The target is the bacterial methicillin resistance regulatory protein MecI.

Target sequence: MNQKHRLGDLQIAIMHILWDQGEASASHVHTTLLEERGLAITTIKTMLRKMEERGLVTHRENGRQFIYIPLIEKQETRTGMVHDLIKRMFSGDSTALVNHLLNEGEIDVNEIEELKAQLSAKKRKKTK

Starting minibinder sequence: SLLKELRKYFSKREIFIMAMAVYTRKRDPILHKKYREMIRKMIKEKEEIVKKLDPKKQRAEKESLEFQILFLKTLLKELEQ

This is the structural model for those sequences.
């Protein structure tokens, strides 16, 4: 798969702000993410420059500040991430994923029994 | 890991259902069909939740659900080939 548009977690969060608002300054991005992420504005500014170097965003000037504008559509990034994950499910052998969930205790016994019951319910209706 | 990435969007139960749909595809057609039906129910439930969300107050939740719906629909498309 082409990873040209694979985005890190922070980059995704920034792109969502830009898609929702059409454009935003670094200060606005920083303020919006502050409670959730606690990142310094210099970290946000550095990330925006890196994203611009990759062609994900551009800017225009408004006085002394840069206003960032998304260059890629939300659909493009979302679709690419989805296909990457699905491809990995098929190529990574679903048996390994199932075994990991069962062996690492990621699914408790009650959840497994509920799933088994859901799968068996149709058989009971047929036998009546 | 793939599991950690999927856990950002899906519960352990949901991931198990999706993994079983892939696992049973070549092994058990009857069970595979039941897992595909469970995935279709997951999609319907999430679409109903999205319809009720306030897009201004619950933006992150809406975006997460939209990603989940796209993922599940794309997975079903791949499974049905």
């Amino acid at each position: 798969m082409n990873q040209k548009h694979r985005l890190g977690d922070l980059q995704i969060a920034i792109m969502h702000i830009l898609w929702d608002q059409g454009e935003a300054s670094a200060s606005h991005v920083h303020t919006t993410l502050l409670e959730e992420r606690g990142l310094a504005i210099t970290t946000i500014k550095t990330m925006l420059r890196k994203m611009e170097e990759r062609g994900l965003v551009t800017h225009r000037e408004n006085g002394r500040q840069f206003i960032y504008i998304p260059l890629i559509e939300k659909q493009e990034t979302r679709t690419g991430m989805v296909h990457d994950l699905i491809k990995r499910m098929f190529s990574g052998d679903s048996t390994a994923l199932v075994n990991h969930l069962l062996n690492e205790g990621e699914i408790d016994v009650n959840e497994i029994e509920e799933l088994k019951a859901q799968l068996s319910a149709k058989k009971r209706k047929k036998t009546k | 890991s793939l599991l950690k990435e999927l856990r950002k969007y899906f519960s352990k139960r949901e991931i198990f259902i999706m993994a079983m749909a892939v696992y049973t595809r070549k092994r058990d057609p009857i069970l595979h069909k039941k897992y595909r039906e469970m995935i279709r129910k997951m999609i319907k439930e999430k679409e109903e939740i999205v319809k009720k969300l306030d897009p201004k107050k619950q933006r992150a939740e809406k975006e997460s659900l939209e990603f989940q719906i796209l993922f599940l629909k794309t997975l079903l498309k791949e499974l049905e080939q």

All structures and binding outcomes here are computational predictions, not measurements.

## Design 1: positions 28 and 63

Predicted binding with Asp28→Ser and Glu63→Ile held steady. In the binder's fourth helix, position 63 traded a salt bridge with target Lys74 for packing against His16, a plausibly even exchange. The binder's new loop serine only grazed MecI's Gln118 and Lys122. The starting sequence remained the best design so far.

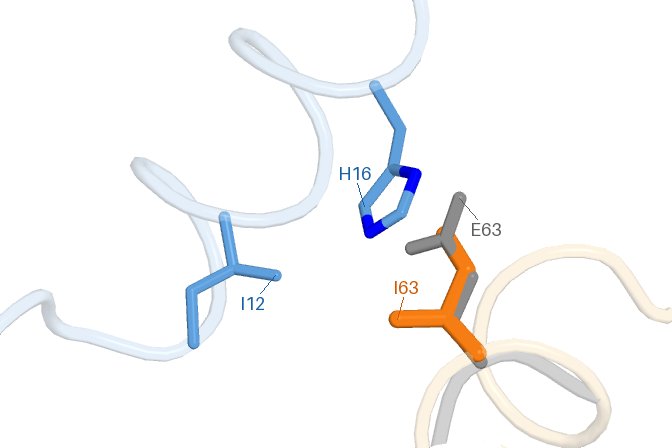
Glu63→Ile near target Ile12 and His16, with the old binder overlaid on the new pose, the old side chain gray, the new one orange and target residues blue. These views use one predicted model apiece and draw its polar contacts as dashes; only those that persist from model to model count as bonds in the text.

## Design 2: helices 1 and 4

The variant with Tyr9→Arg, Glu63→Lys, Leu70→Ile and Leu75→Lys showed a large loss in predicted affinity and could not be placed reliably on MecI. Binder Leu75 had rested against target Ile86 and Phe90, and Leu70 against Arg78 and Val82. Lysine may suit that greasy surface poorly, and binder Lys63 might repel target Lys74, but neither idea was tested alone.

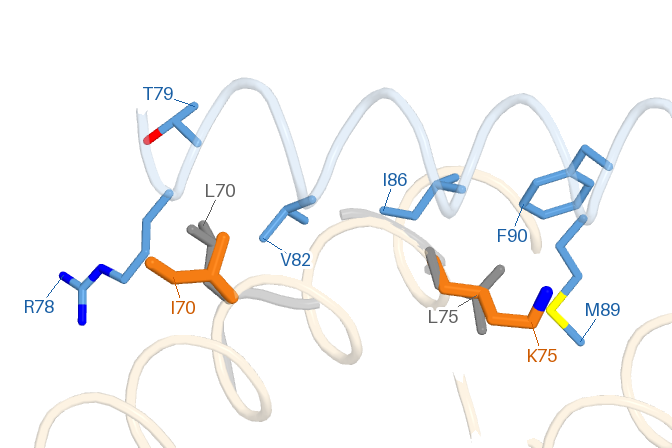
Leu75→Lys and Leu70→Ile beside target Arg78, Val82, Ile86 and Phe90.

## Design 3: swapping isomers

The Ile17→Leu and Leu31→Ile variant was predicted to bind about as well as the start. Neither original residue had a stable partner on MecI, and the new Ile31 merely brushed target Gln118. Elsewhere, binder Leu75 lost contact with target Ile86 at no evident cost.

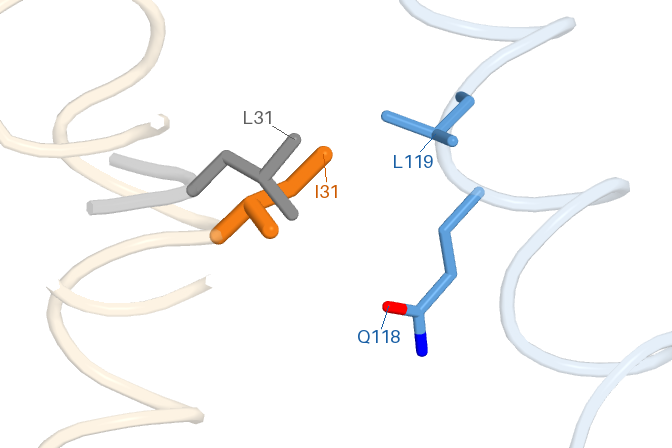
Leu31→Ile near target Gln118 and Leu119.

## Design 4: helices 3 and 4

For Met38→Phe, Glu66→Arg, Phe67→Leu and Leu75→Ala, the computed binding verdict was unfavorable. Binder position 66 lost its salt bridge to target Arg78, position 67 let go of Met81 and Val82, and the short Ala75 hardly reached Ile86 and Phe90. Binder Phe38 picked up target Leu115, apparently too little to offset the thinner contact along helix 4.

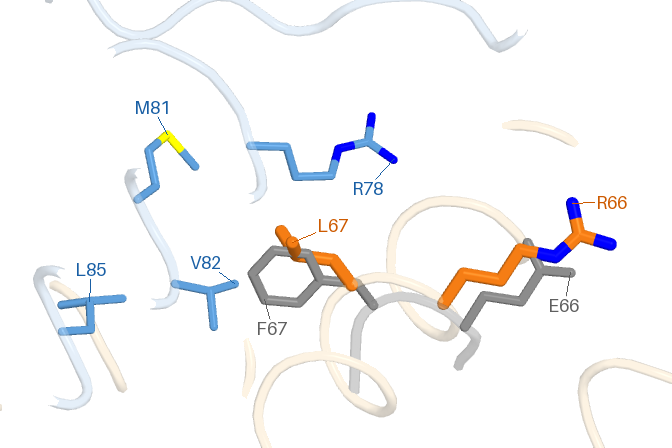
Phe67→Leu and Glu66→Arg beside target Arg78, Met81, Val82 and Leu85.

## Design 5: a pair of lysines

Computationally, the binder carrying Arg13→Lys and Met38→Lys bound comparably to the starting design. Neither position had engaged MecI consistently before. Now Lys38 formed a salt bridge with target Glu111, while Lys13 skimmed Ile107 and Glu111. Charge pairs often add little when water competes for both partners, which may apply here.

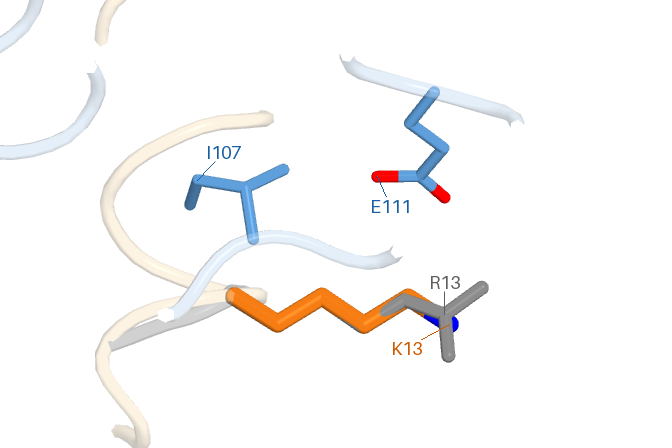
Arg13→Lys near target Ile107 and Glu111, with the old binder overlaid on the new pose.

## Design 6: helices 2 and 4

With Ile15→Val, Ala19→Lys, Glu63→Ala and Phe67→Tyr in place, predicted binding went down sharply, leaving no trustworthy model of the complex. Binder Ile15 and Ala19 had both touched target Leu97, an awkward neighbor for a charged lysine. Tyrosine at 67 would also bring a hydroxyl toward MecI's nonpolar Met81 and Val82. Either could have hurt, though the four mutations cannot be separated.

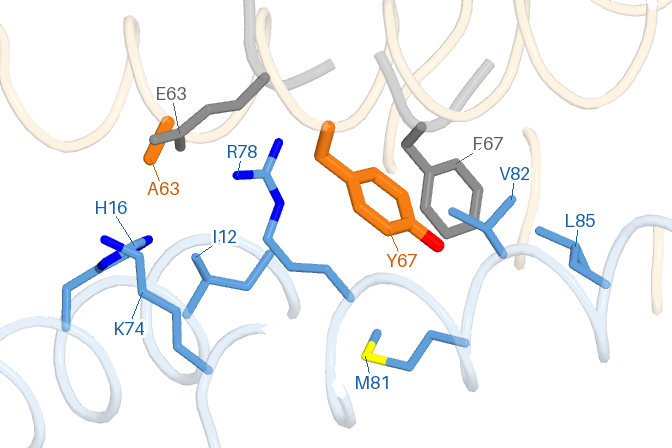
Phe67→Tyr and Glu63→Ala among target His16, Lys74, Arg78, Met81 and Val82.

## Design 7: both ends of helix 2

Modelled binding with Lys12→Tyr and Tyr23→Leu stayed level. Binder position 12 kept target Glu106 and added Leu101 and Ile107, while position 23 kept Thr95 and added Ser94 and Val98. Meanwhile, binder Ile15 lost target Leu101, so some packing may simply have been redistributed.

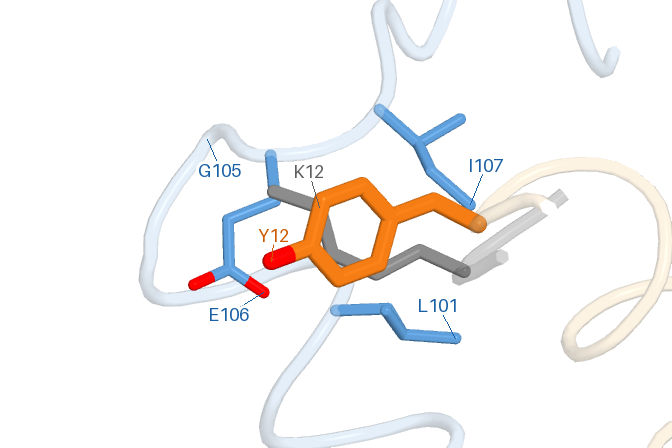
Lys12→Tyr beside target Leu101, Glu106 and Ile107.

## Design 8: along helix 2

Combining Phe16→Leu, Ile17→Ala, Val22→Thr and Arg25→His gave no real change in computed affinity. Binder Leu16 gave up target Leu102 and Leu115 but found Val98, perhaps remaining hydrophobic enough for this patch. Thr22, similar in shape to valine, kept MecI's Phe90 and Ser94 while losing Met89. His25 scarcely met target Phe90, where arginine had packed.

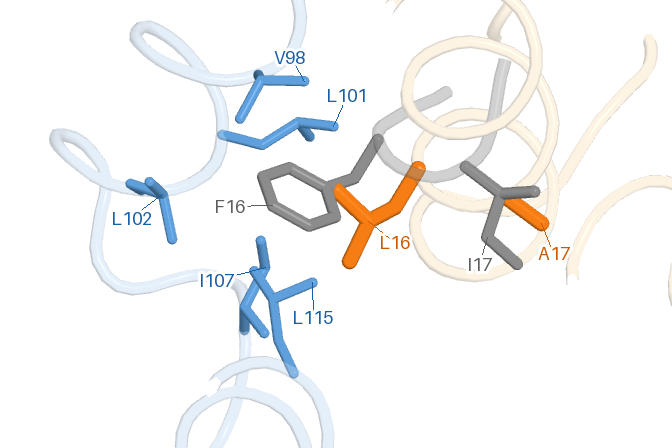
Phe16→Leu and Ile17→Ala near target Val98, Leu101, Leu102, Ile107 and Leu115.

## Design 9: across three helices

The Arg7→His, Ile17→Thr, Ala19→Ile and Glu63→Met variant was expected to bind MecI about as well as the start. Binder Ile19 reached target Leu101 as well as Leu97, suggesting room for a larger nonpolar residue. Met63 replaced the salt bridge to target Lys74 with packing against Ile12, Ala13 and His16. Binder positions 7 and 17 still made no lasting contact.

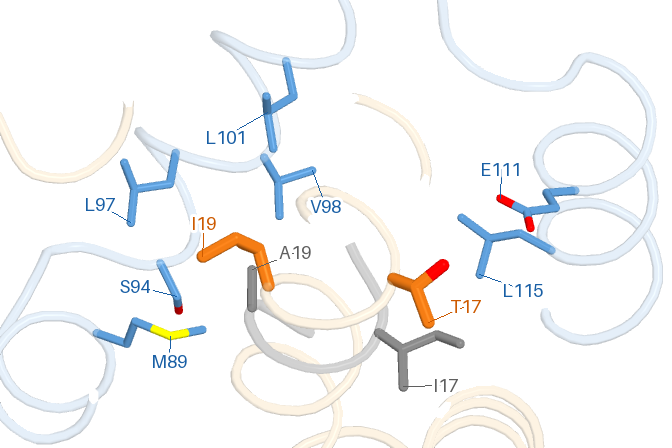
Ala19→Ile and Ile17→Thr with target residues including Ser94, Leu97, Val98 and Leu101.

## Design 10: helices 1 and 2

Looking at Glu5→Val, Tyr9→Phe, Lys12→Asn and Tyr23→Leu, the predicted verdict was neutral. Replacing binder Glu5 removed both a salt bridge to target Arg88 and a like-charge encounter with Asp84, effects that may have cancelled. Binder Asn12 hydrogen-bonded to the backbone of target Glu106, and Leu23 again spanned MecI's Ser94, Thr95 and Val98.

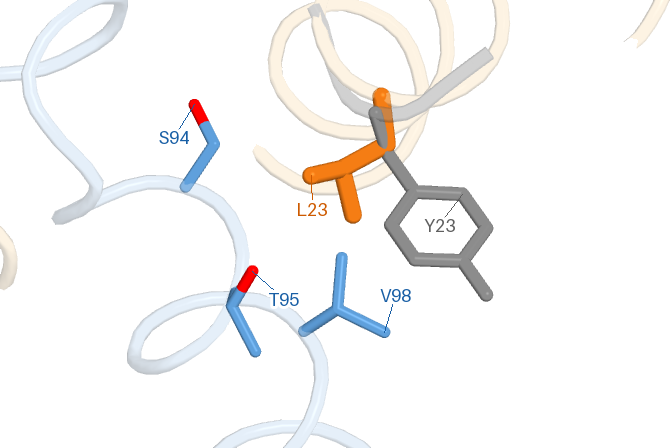
Tyr23→Leu beside target Ser94, Thr95 and Val98.

## Design 11: positions 71 and 74

In the calculations, the binder carrying Phe71→Ala and Thr74→Gln performed comparably to the best design so far, still the original. The ring had covered target Val82, Leu85, Ile86 and Met89, whereas alanine retained only Val82. Gln74 preserved threonine's contacts. New packing of binder Met18 on target Met89, and binder Glu78 on target Ile86, may have compensated.

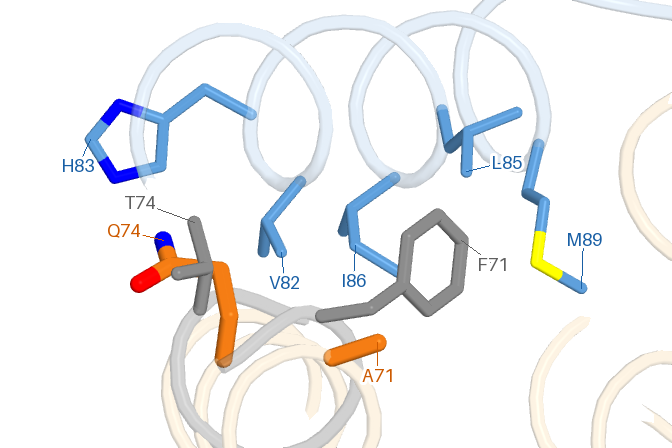
Phe71→Ala and Thr74→Gln facing target Val82, Leu85, Ile86 and Met89.

## Design 12: a ring and a shorter acid

Predicted binding with Leu3→Phe and Glu66→Asp held. In the binder's opening loop, Phe3 extended beyond target Leu97 and His100 to Leu101 and Glu106. The shorter Asp66 no longer formed a salt bridge with target Arg78. These changes may have balanced, or both may have mattered little.

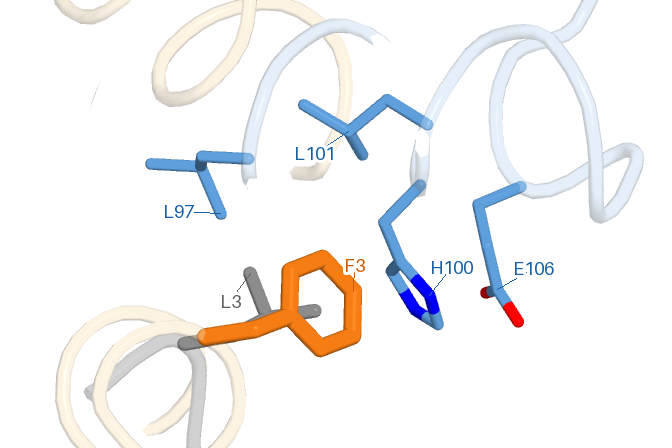
Leu3→Phe near target Leu97, His100, Leu101 and Glu106.

## Design 13: back to helices 3 and 4

The variant with Lys34→Ile, Glu66→Met, Phe71→Gly and Leu79→Val lost predicted affinity, despite new packing between binder Ile34 and target Leu119. The salt bridge to target Arg78 disappeared, and binder Gly71 only grazed Val82 and Ile86. Earlier designs had tolerated losing either that bridge or that ring, so the cost may reflect losing both, or glycine's tendency to loosen a helix.

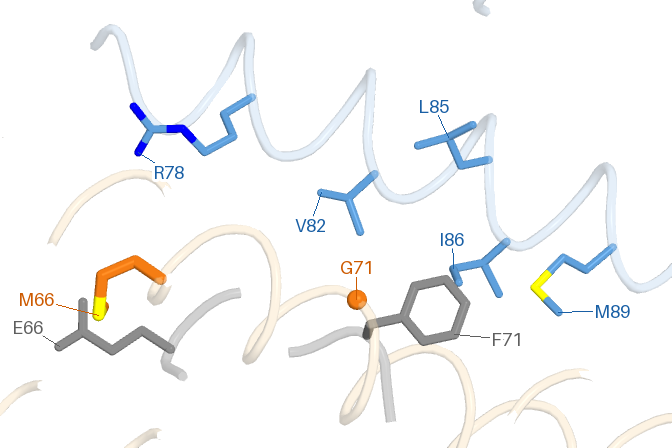
Phe71→Gly and Glu66→Met beside target Arg78, Val82, Leu85, Ile86 and Met89.

## Design 14: positions 12, 15, 22 and 75

After Lys12→Ile, Ile15→Asp, Val22→Trp and Leu75→Trp, computed binding fell steeply, and no dependable bound arrangement emerged. Binder Ile15 had lain against target Leu97 and Leu101, poor company for an acid. Binder Val22 and Leu75 had both met target Phe90, where two tryptophans might crowd each other. Neither explanation was isolated.

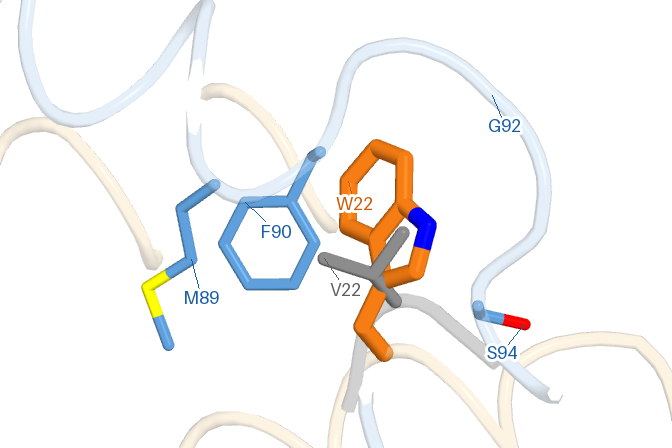
Val22→Trp near target Met89, Phe90, Gly92 and Ser94.

## Design 15: replacing two leucines

The Leu3→Ile and Leu31→His variant was modelled to bind about as well as the start. Binder Ile3 kept target Leu97 and His100 and added Leu101, while His31, like leucine, found no regular partner. Together with design 12, this suggested that position 3 accepts several hydrophobic shapes. No mutation had yet been carried forward.

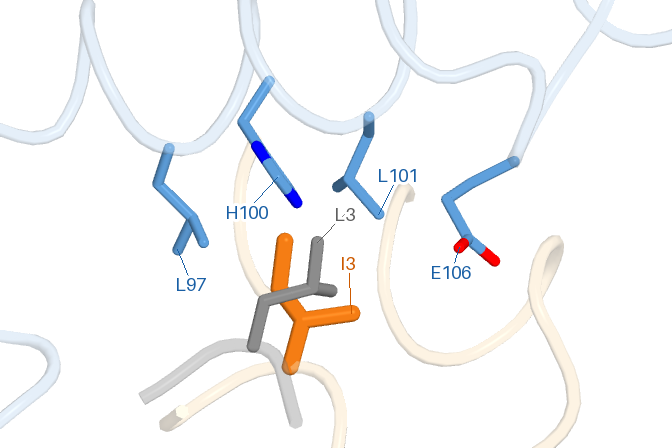
Leu3→Ile beside target Leu97, His100, Leu101 and Glu106.

## Design 16: positions 6, 16, 28 and 63

For Leu6→Glu, Phe16→Trp, Asp28→Ser and Glu63→Ile, the predicted binding verdict was favorable, making this the best design so far. Binder Trp16 kept target Leu101, Leu102 and Ile107 and exchanged Leu115 for Val98. Binder Glu6 retained target Leu85 and added Met89, and the like-charge encounter between binder Glu5 and target Asp84 disappeared.

Ser28 and Ile63 behaved much as in design 1, where the pair was neutral. That points toward positions 6 and 16, or the combination. The broader tryptophan ring may fill its hydrophobic patch better, but it was never tested alone. All four mutations were carried forward.

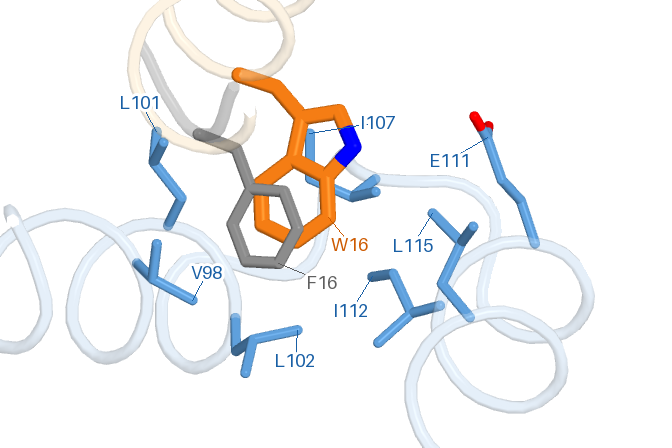
Phe16→Trp among target Val98, Leu101, Leu102, Ile107, Glu111 and Leu115.

## Design 17: positions 18 and 24

Computationally, adding Met18→Ile and Thr24→Ser gave a binder that compared favorably with design 16, and both were kept. The local contacts did not explain why: Ile18 leaned on target Phe90 as methionine had, and position 24 remained unengaged. Elsewhere, hydrogen bonds appeared from binder Ser28 to target Gln118 and from binder Tyr35 to target Glu111, while some packing was lost. The binder may have settled a little differently.

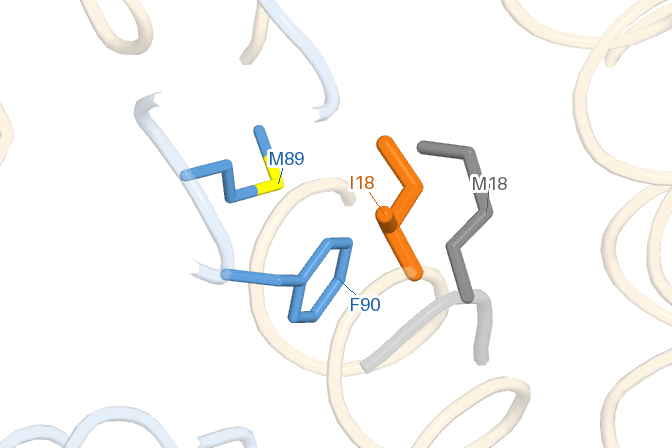
Met18→Ile beside target Met89 and Phe90.

## Design 18: one mutation per helix

With Glu5→His, Val22→Phe, Lys34→Arg and Phe71→His, predicted binding dropped far below design 17, and the binder's placement became uncertain. Binder Glu5 and Lys34 had formed salt bridges with target Arg88 and Glu114, respectively. Besides disturbing those, the mutations may have crowded target Phe90 with a ring at 22, or set too polar a side chain at 71 against MecI's Val82, Leu85, Ile86 and Met89. None was kept.

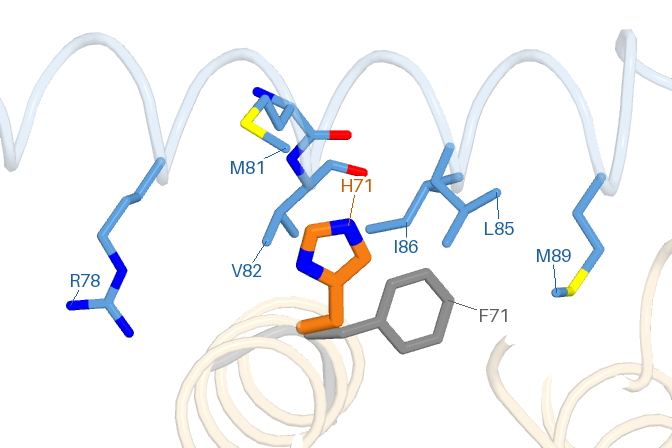
Phe71→His near target Val82, Leu85, Ile86 and Met89, with the variant overlaid on the earlier design's pose.

## What MecI wants from a binder

Design 17 was the best overall, with a confidently modelled interface and far better predicted binding than the start. It carried Leu6→Glu, Phe16→Trp, Met18→Ile, Thr24→Ser, Asp28→Ser and Glu63→Ile.

Final sequence: SLLKEERKYFSKREIWIIAMAVYSRKRSPILHKKYREMIRKMIKEKEEIVKKLDPKKQRAEKISLEFQILFLKTLLKELEQ

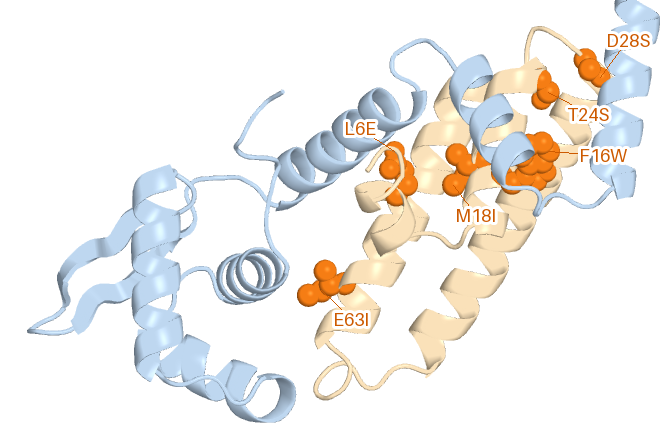
The final complex, with MecI pale blue, the binder pale orange and side chains that differ from the start shown as orange spheres.

The predictions favored hydrophobic coverage of two stretches of MecI. From binder helix 2, Ile15, Trp16, Ala19, Met20 and Tyr23 covered the surface around target Leu97, Val98, Leu101, Leu102 and Ile107, while the compact Ile18 and Val22 met target Phe90. From helix 4, Phe67, Leu70 and Phe71 covered the target's nonpolar face from Met81 to Met89. Around these patches, the best model used polar partners: binder Glu5, Arg13, Lys34 and Arg59 paired with opposite charges, and Ser28 and Tyr35 made hydrogen bonds. Simply adding peripheral contacts was usually not enough.

The cautions are inferences, since every design combined mutations. The predictions favored keeping charges out of binder positions 15, 19 and 75, and large rings out of position 22. Every design replacing Phe67 or Leu75 fared worse, although Leu75 made no steady contact in the final model. Phe71 could give way to alanine alongside Thr74→Gln, but designs with glycine or histidine there lost ground. Overall, the predictions favored keeping both hydrophobic faces intact and avoiding several lost helix 4 contacts at once.